User: How can a binder grip a small, greasy helix when the residues around it are polar and carry charges of both signs? The target is the RsbT antagonist protein RsbS from Vibrio, and the binder is a 90-residue minibinder.

Target sequence: MSNTPADMIKVVVHDMSRCLIVPIQEELSVDDAKRVQEVLLDKLGARHVKGVVIDFSGVDIVDSSLWNVFIKLVNMVKVMGSRAAITGLSPGIIASMIDSNMDIGGLTTKRNMEEALEYLRSH

Starting binder: MSKEAEKKLIELGKEVLPAFKDMADEAGDPDFQKGVEKLQELVKKGTFTLNGAILLLIKAIIDEHKEAFSKKEKEPEVKEFLKELEKEEQ

Folding the sequences together gives this model.
Amino acid sequence: MSNTPADMIKVVVHDMSRCLIVPIQEELSVDDAKRVQEVLLDKLGARHVKGVVIDFSGVDIVDSSLWNVFIKLVNMVKVMGSRAAITGLSPGIIASMIDSNMDIGGLTTKRNMEEALEYLRSH
Amino acid sequence: MSKEAEKKLIELGKEVLPAFKDMADEAGDPDFQKGVEKLQELVKKGTFTLNGAILLLIKAIIDEHKEAFSKKEKEPEVKEFLKELEKEEQ
């Protein structure tokens, strides 16, 4: 039996204050990642959007698979002429990313969702 | 951020490490402890090619444990660190 129902909760994209919100989940499959990318592409291409918040609040561990999905999302947002702000990265998660030689130094991070949205709205 | 401001923040970070360690040990939070231990390792190595990552780690530590951190902000080394960090966020 499959491990998670296809209720789509873990790949929800929110449109809030002309910003898109992408909550990241640890169980994000390759197919789920493609769906998130497709939704982002449609919304970024079809209407005026201030930016994208990528939210790691639901993540305890970032492995290479999740990292690859994440960095592709960030790059896609940039290619579409928009900006990405990252929130929800705890000290332990950042430590693990450094241990795994993930290049995080260029990421735009904010303390919480409120500050991420403020940053995107004011730029 | 200028190289001089970054270097000063790293130097001050070394001075605040004991306070961060105390906070992590008192909290008993494995994630917080892991973050502080990684910061200690990076500062000891003197690896400035990870300066952006070091600053992200410091920021996450302060942000996640802001209430515990406020108890330590009276310490002179913590006060100076916060003051310098605030200047770089302007």

Model: It has to cover the hydrophobic surface while accommodating the polar rim. Binder helix 2 runs along target Ser90 to Asp99, helix 3 covers target Pro91, Ile94, Ile98 and Ile104, and helix 4 approaches target Arg111. All structures and effects on binding here are computed, not measured.

User: In the model, does G35F/L57M tighten or loosen the complex?

Model: It loosens the modelled complex greatly. Binder Gly35 lies just against target Pro91, Gly92 and Ala95, while binder Leu57 rests on target Pro91 and Ile94. The variant has no reliable placement. A phenyl ring may not fit where glycine sits, though either replacement could be responsible.

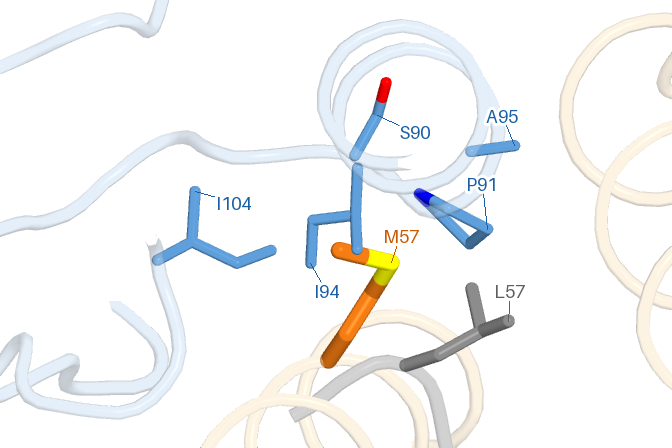
L57M overlaid on the earlier pose near target Pro91 and Ile94, with the old side chain gray, the new one orange and target residues blue. Here and below, any dashes link polar atoms that lie close in one sampled model; the text goes by what most predictions agree on, which may be fewer bonds.

User: How does G35L/K38V rate?

Model: Very harmful, by prediction, with no dependable pose. Leucine again adds bulk at Gly35 in binder helix 2, and valine cannot keep the salt bridge from binder Lys38 to target Asp99. Crowding and lost reach are both plausible.

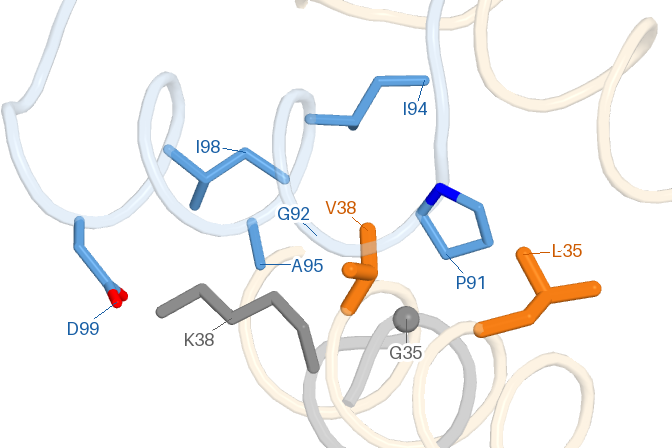
G35L/K38V beside target Gly92, Ala95 and Asp99.

User: True or false: K38L/K59Y would cost some binding.

Model: True, a large loss is predicted. The binder gives up the lysines that pair with target Asp99 and hydrogen-bond to the backbone of target Thr109. The variant's position is too uncertain to show what the new side chains do instead.

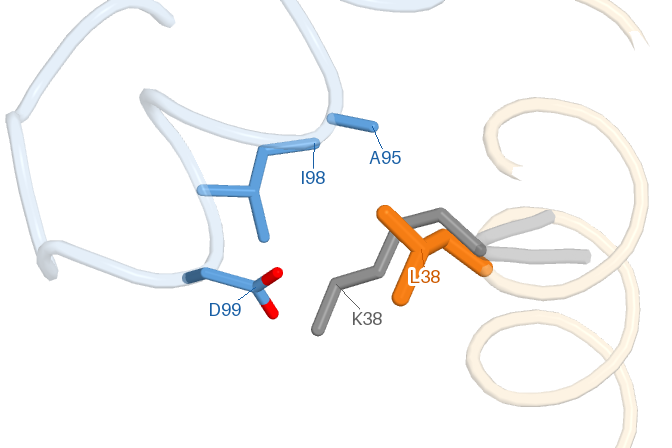
K38L laid onto the earlier pose near target Ala95, Ile98 and Asp99.

User: Does I61W/E64N tighten or loosen the complex?

Model: The computed complex is far looser. Ile61 and Glu64 of binder helix 3 both lean on target Pro91. Tryptophan may be too large there, or asparagine too short, but no trustworthy structure emerges to decide.

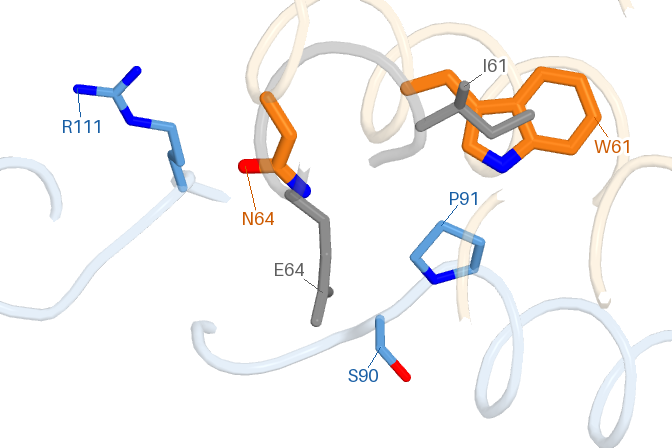
I61W/E64N with target Ser90, Pro91 and Arg111.

User: How would you rate D31V/L57F?

Model: Strongly harmful in the model, which cannot place the binder securely. Binder Asp31 hydrogen-bonds to target Ser90 and the backbone of target Gly92. Aspartate suits the exposed amides at the start of a helix, and valine offers no such side-chain bonding. Phenylalanine may also crowd the space that binder Leu57 fills.

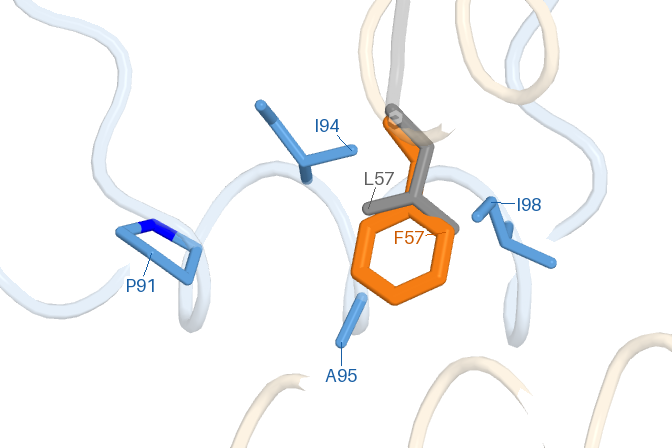
L57F among target Pro91, Ile94, Ala95 and Ile98.

User: True or false: K59L/D63N would weaken binding.

Model: True, predicted binding falls sharply, and the pose becomes uncertain. Leucine cannot reproduce the hydrogen bond from binder Lys59 to target Thr109, and asparagine removes a negative charge that lies against target Arg111. Both could weaken this polar edge.

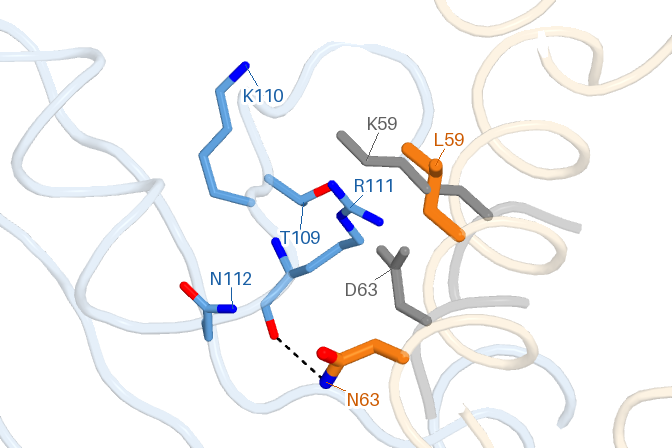
K59L/D63N near target Thr109, Lys110 and Arg111.

User: Is the complex tighter or looser with L42M/A53Y?

Model: Looser, the model says. Binder Leu42 only grazes target Ile98, whereas binder Ala53 nestles against target Ile98 and Ile104. Tyrosine could overfill a space suited to a methyl group, although the variant's geometry is unresolved.

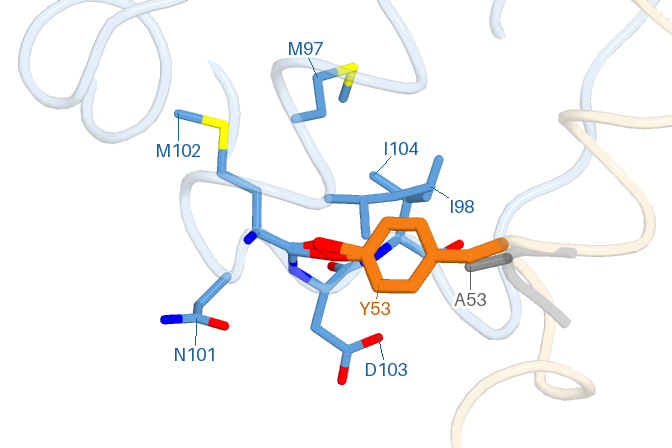
A53Y near target Ile98 and Ile104.

User: Rate I61Q/E64H.

Model: Very harmful, most likely, with no convincing arrangement predicted. Two binder contacts with target Pro91 change again. Glutamine puts a polar amide where isoleucine meets the nonpolar ring, which may be a poor trade, but histidine's share is unknown.

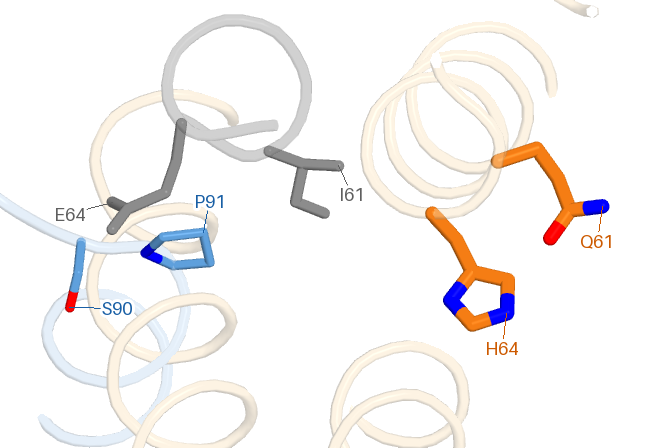
I61Q/E64H superimposed on the earlier pose beside target Ser90 and Pro91.

User: True or false: A53G/L57F would lose binding.

Model: True, the computed loss is large and leaves no clear pose. Glycine removes the methyl group facing target Ile98 and Ile104 and tends to destabilize helices, while phenylalanine enlarges a neighbouring contact. The starting binder remains the working design.

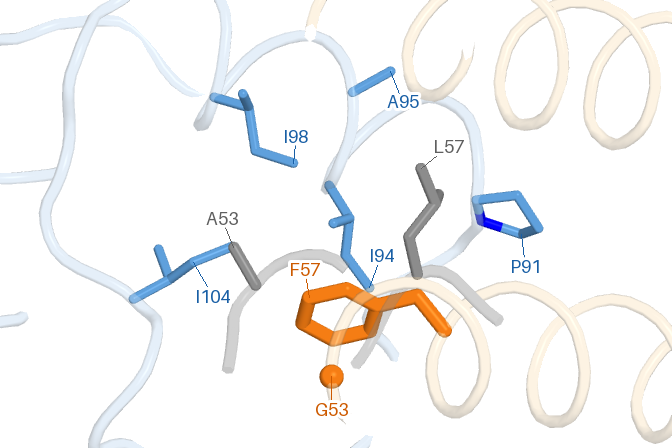
A53G/L57F laid over the earlier pose near target Ile94, Ile98 and Ile104.

User: Does F32T/K66E tighten or loosen the complex?

Model: It tightens the modelled complex and becomes the working design. Binder Lys66 holds a positive charge near target Arg111, whereas Glu66 forms a salt bridge with it. Binder Thr32 brushes target Pro91, where phenylalanine has no consistent contact. Turning repulsion into attraction is a plausible explanation, though the replacements are not separated.

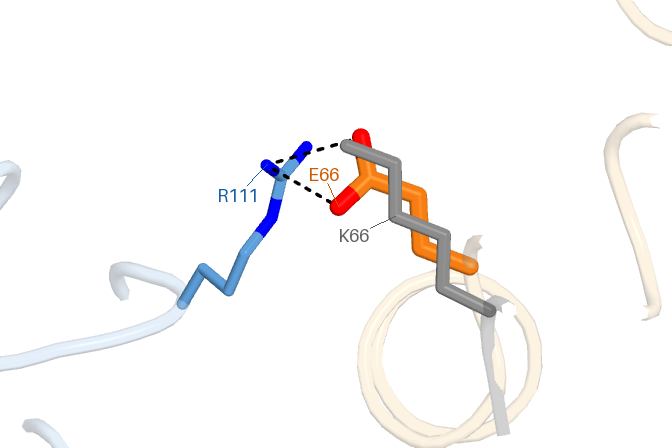
K66E beside target Arg111.

User: How does L50M/E64K rate?

Model: Beneficial, by prediction, and both replacements carry forward. Leu50, in a binder loop, makes no lasting target contact, but the longer, flexible Met50 reaches target Ile98, possibly extending the hydrophobic cover. Binder Lys64 rests on target Pro91 just as glutamate does.

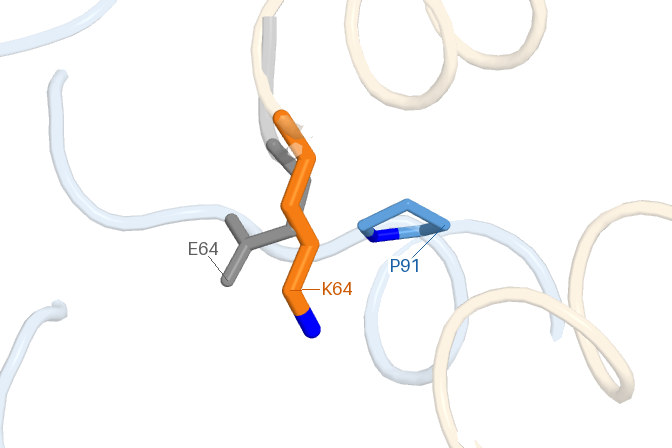
E64K next to target Pro91.

User: True or false: K38R/K59Q would cost binding.

Model: True, predicted binding drops. Binder Arg38 keeps the salt bridge to target Asp99 but loses lysine's contact with target Ile98. Binder Gln59 no longer bonds to the backbone of target Thr109. Removing a like charge near target Lys110 apparently does not compensate.

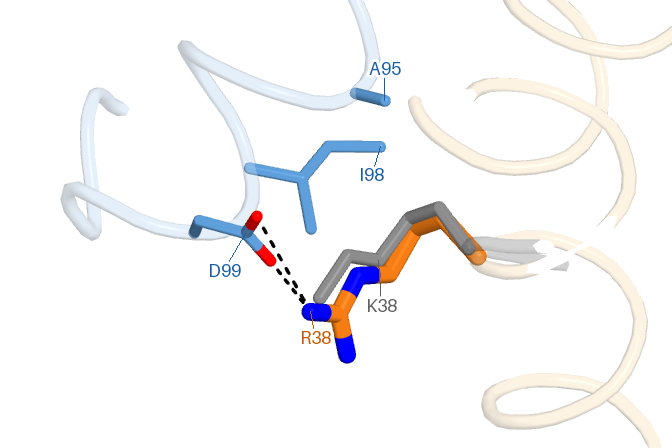
K38R with target Ala95, Ile98 and Asp99.

User: Does T32V/I61L tighten or loosen things?

Model: Neither; modelled binding is about the same, and the working design stays. Binder Leu61 meets target Pro91 as isoleucine does, suggesting that a similar aliphatic group suffices. Binder Val32 loses threonine's faint touch on that proline, and some packing elsewhere disappears without evident net cost.

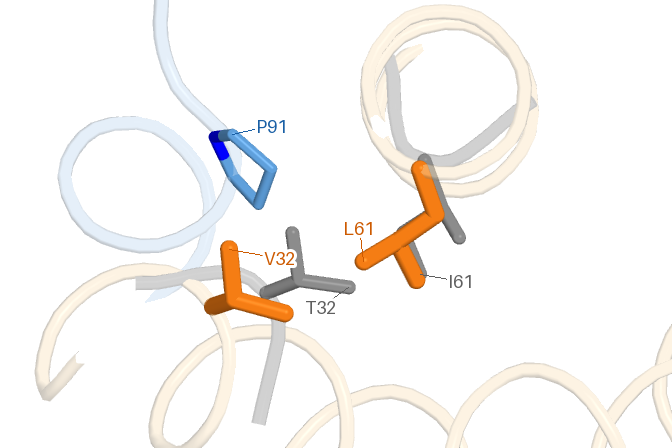
T32V/I61L around target Pro91.

User: Rate D31R/K34E.

Model: Severely harmful in the prediction, with no settled pose. Both binder charges reverse. Arginine is probably ill suited to aspartate's hydrogen bonds at target Ser90 and Gly92, and glutamate replaces a lysine lying against that same glycine.

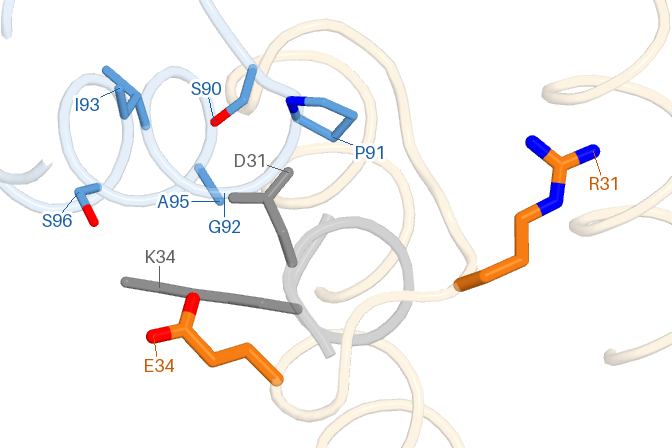
D31R/K34E overlaid on the earlier pose near target Ser90, Gly92 and Ser96.

User: True or false: L57I/D63Q would reduce binding.

Model: True, according to the model. Binder Ile57 keeps target Ile94 but trades target Pro91 for Ile98, and binder Asp31 also loses its contact with the proline. Binder Gln63 still touches target Arg111, now without a complementary charge. Either the reduced proline coverage or the lost charge could matter.

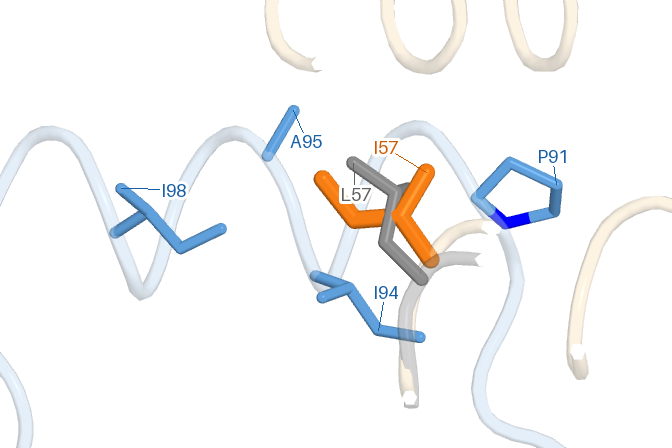
L57I among target Pro91, Ile94 and Ile98.

User: Is D31L/D63N tighter or looser?

Model: Much looser, as computed. Binder Leu31 keeps the backbone-to-backbone bond with target Gly92 but loses aspartate's other hydrogen bonds to target Ser90 and Gly92. Binder Asn63 stays against target Arg111, while binder Lys59 loses its bond to target Thr109. Packing seems a poor substitute for these polar interactions.

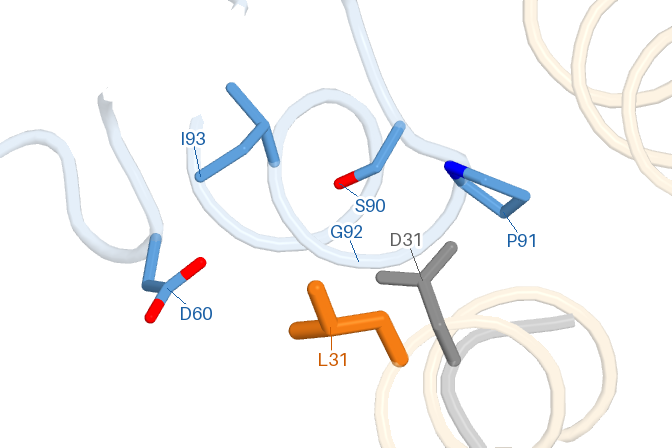
D31L beside target Ser90, Pro91 and Gly92.

User: How would you rate L42Q/E66Q?

Model: Neutral, the model suggests, so it is not kept. Binder Gln42 loses leucine's contact with target Ile98, and binder Gln66 replaces the salt bridge to target Arg111 with a hydrogen bond and packing. A neutral polar partner may therefore serve that arginine adequately.

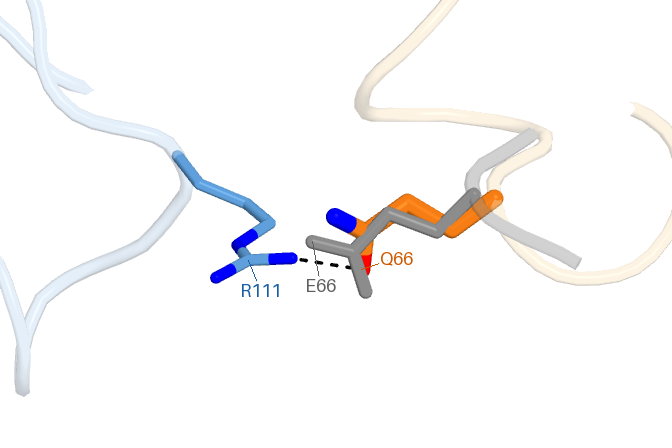
E66Q next to target Arg111.

User: True or false: T32F/A60M would cost binding.

Model: True, and the predicted cost is large. Binder Phe32 presses on target Pro91, and binder Met60 extends alanine's proline contact to target Ser90. Yet binder Asp31 loses its backbone-to-backbone bond with target Gly92, and binder Lys59 its bond to target Thr109. The extra bulk may shift the helices out of alignment.

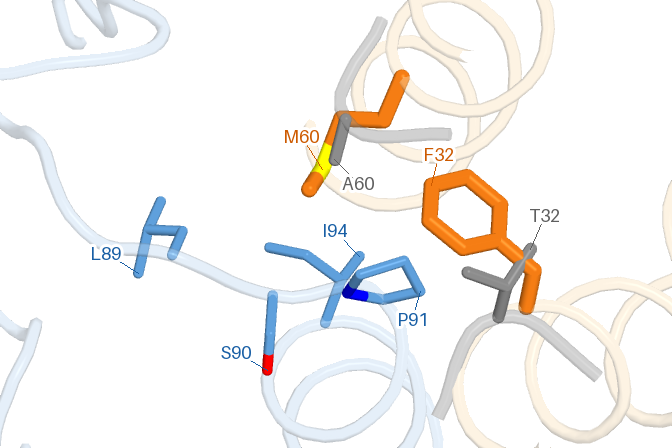
T32F/A60M near target Ser90, Pro91 and Ile94.

User: Does K38M/L42M tighten or loosen the complex?

Model: It tightens the modelled complex, and both replacements are kept. Binder Met38 gives up the salt bridge but lies across target Ala95, Ile98 and Asp99, while binder Met42 loses contact with target Ile98. Elsewhere, binder Asp63 gains a salt bridge to target Arg111, and binder Glu41 no longer sits close to the like-charged target Asp99. The benefit may thus be partly indirect.

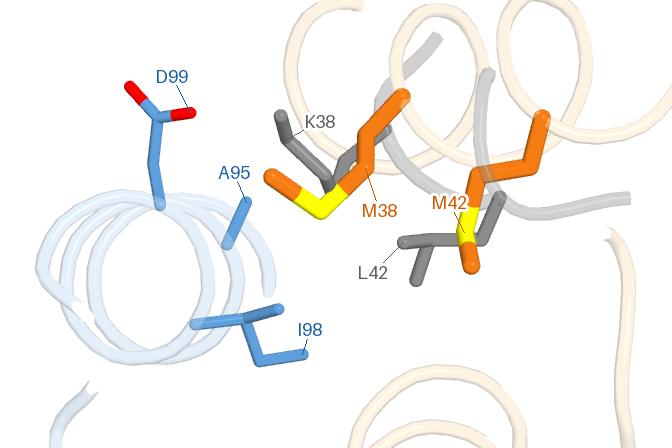
K38M/L42M with target Ala95, Ile98 and Asp99.

User: Which design is best overall?

Model: The one carrying F32T/K38M/L42M/L50M/E64K/K66E. It is predicted to bind far better than the start, with a confidently modelled interface.

Final binder: MSKEAEKKLIELGKEVLPAFKDMADEAGDPDTQKGVEMLQEMVKKGTFTMNGAILLLIKAIIDKHEEAFSKKEKEPEVKEFLKELEKEEQ

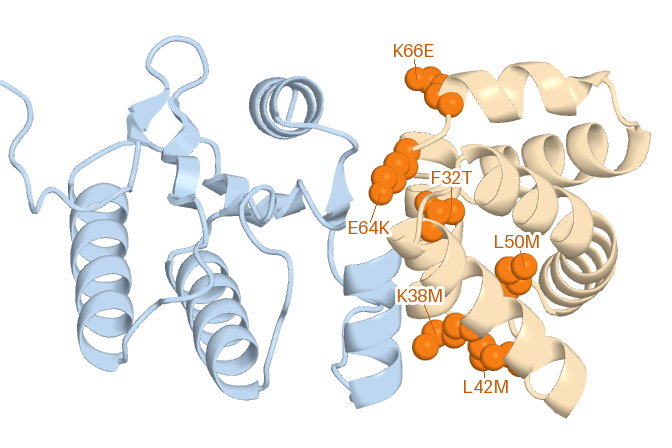
The final complex, with the target pale blue, the binder pale orange and side chains that differ from the start as orange spheres.

User: What does this target want from a binder?

Model: The predictions favor close-fitting hydrophobic cover with polar anchors at its edges, though paired replacements make each position's preference an inference. Binder Asp31 anchors target Ser90 and Gly92. Binder Leu56, Leu57 and Ile61 supply medium-sized aliphatic groups for the patch formed by target Pro91, Ile94, Ile98 and Ile104, with leucine also tolerated at 61. Binder position 38 suits a long, unbranched side chain that reaches target Ile98. Target Arg111 is well served by binder Asp63 and by glutamate or glutamine at 66.

The predictions also favor keeping binder Gly35, Ala53 and Ala60 as they are. They argue against added bulk there, aromatic rings at binder positions 57 and 61, replacing Asp31, and a positive charge at 66.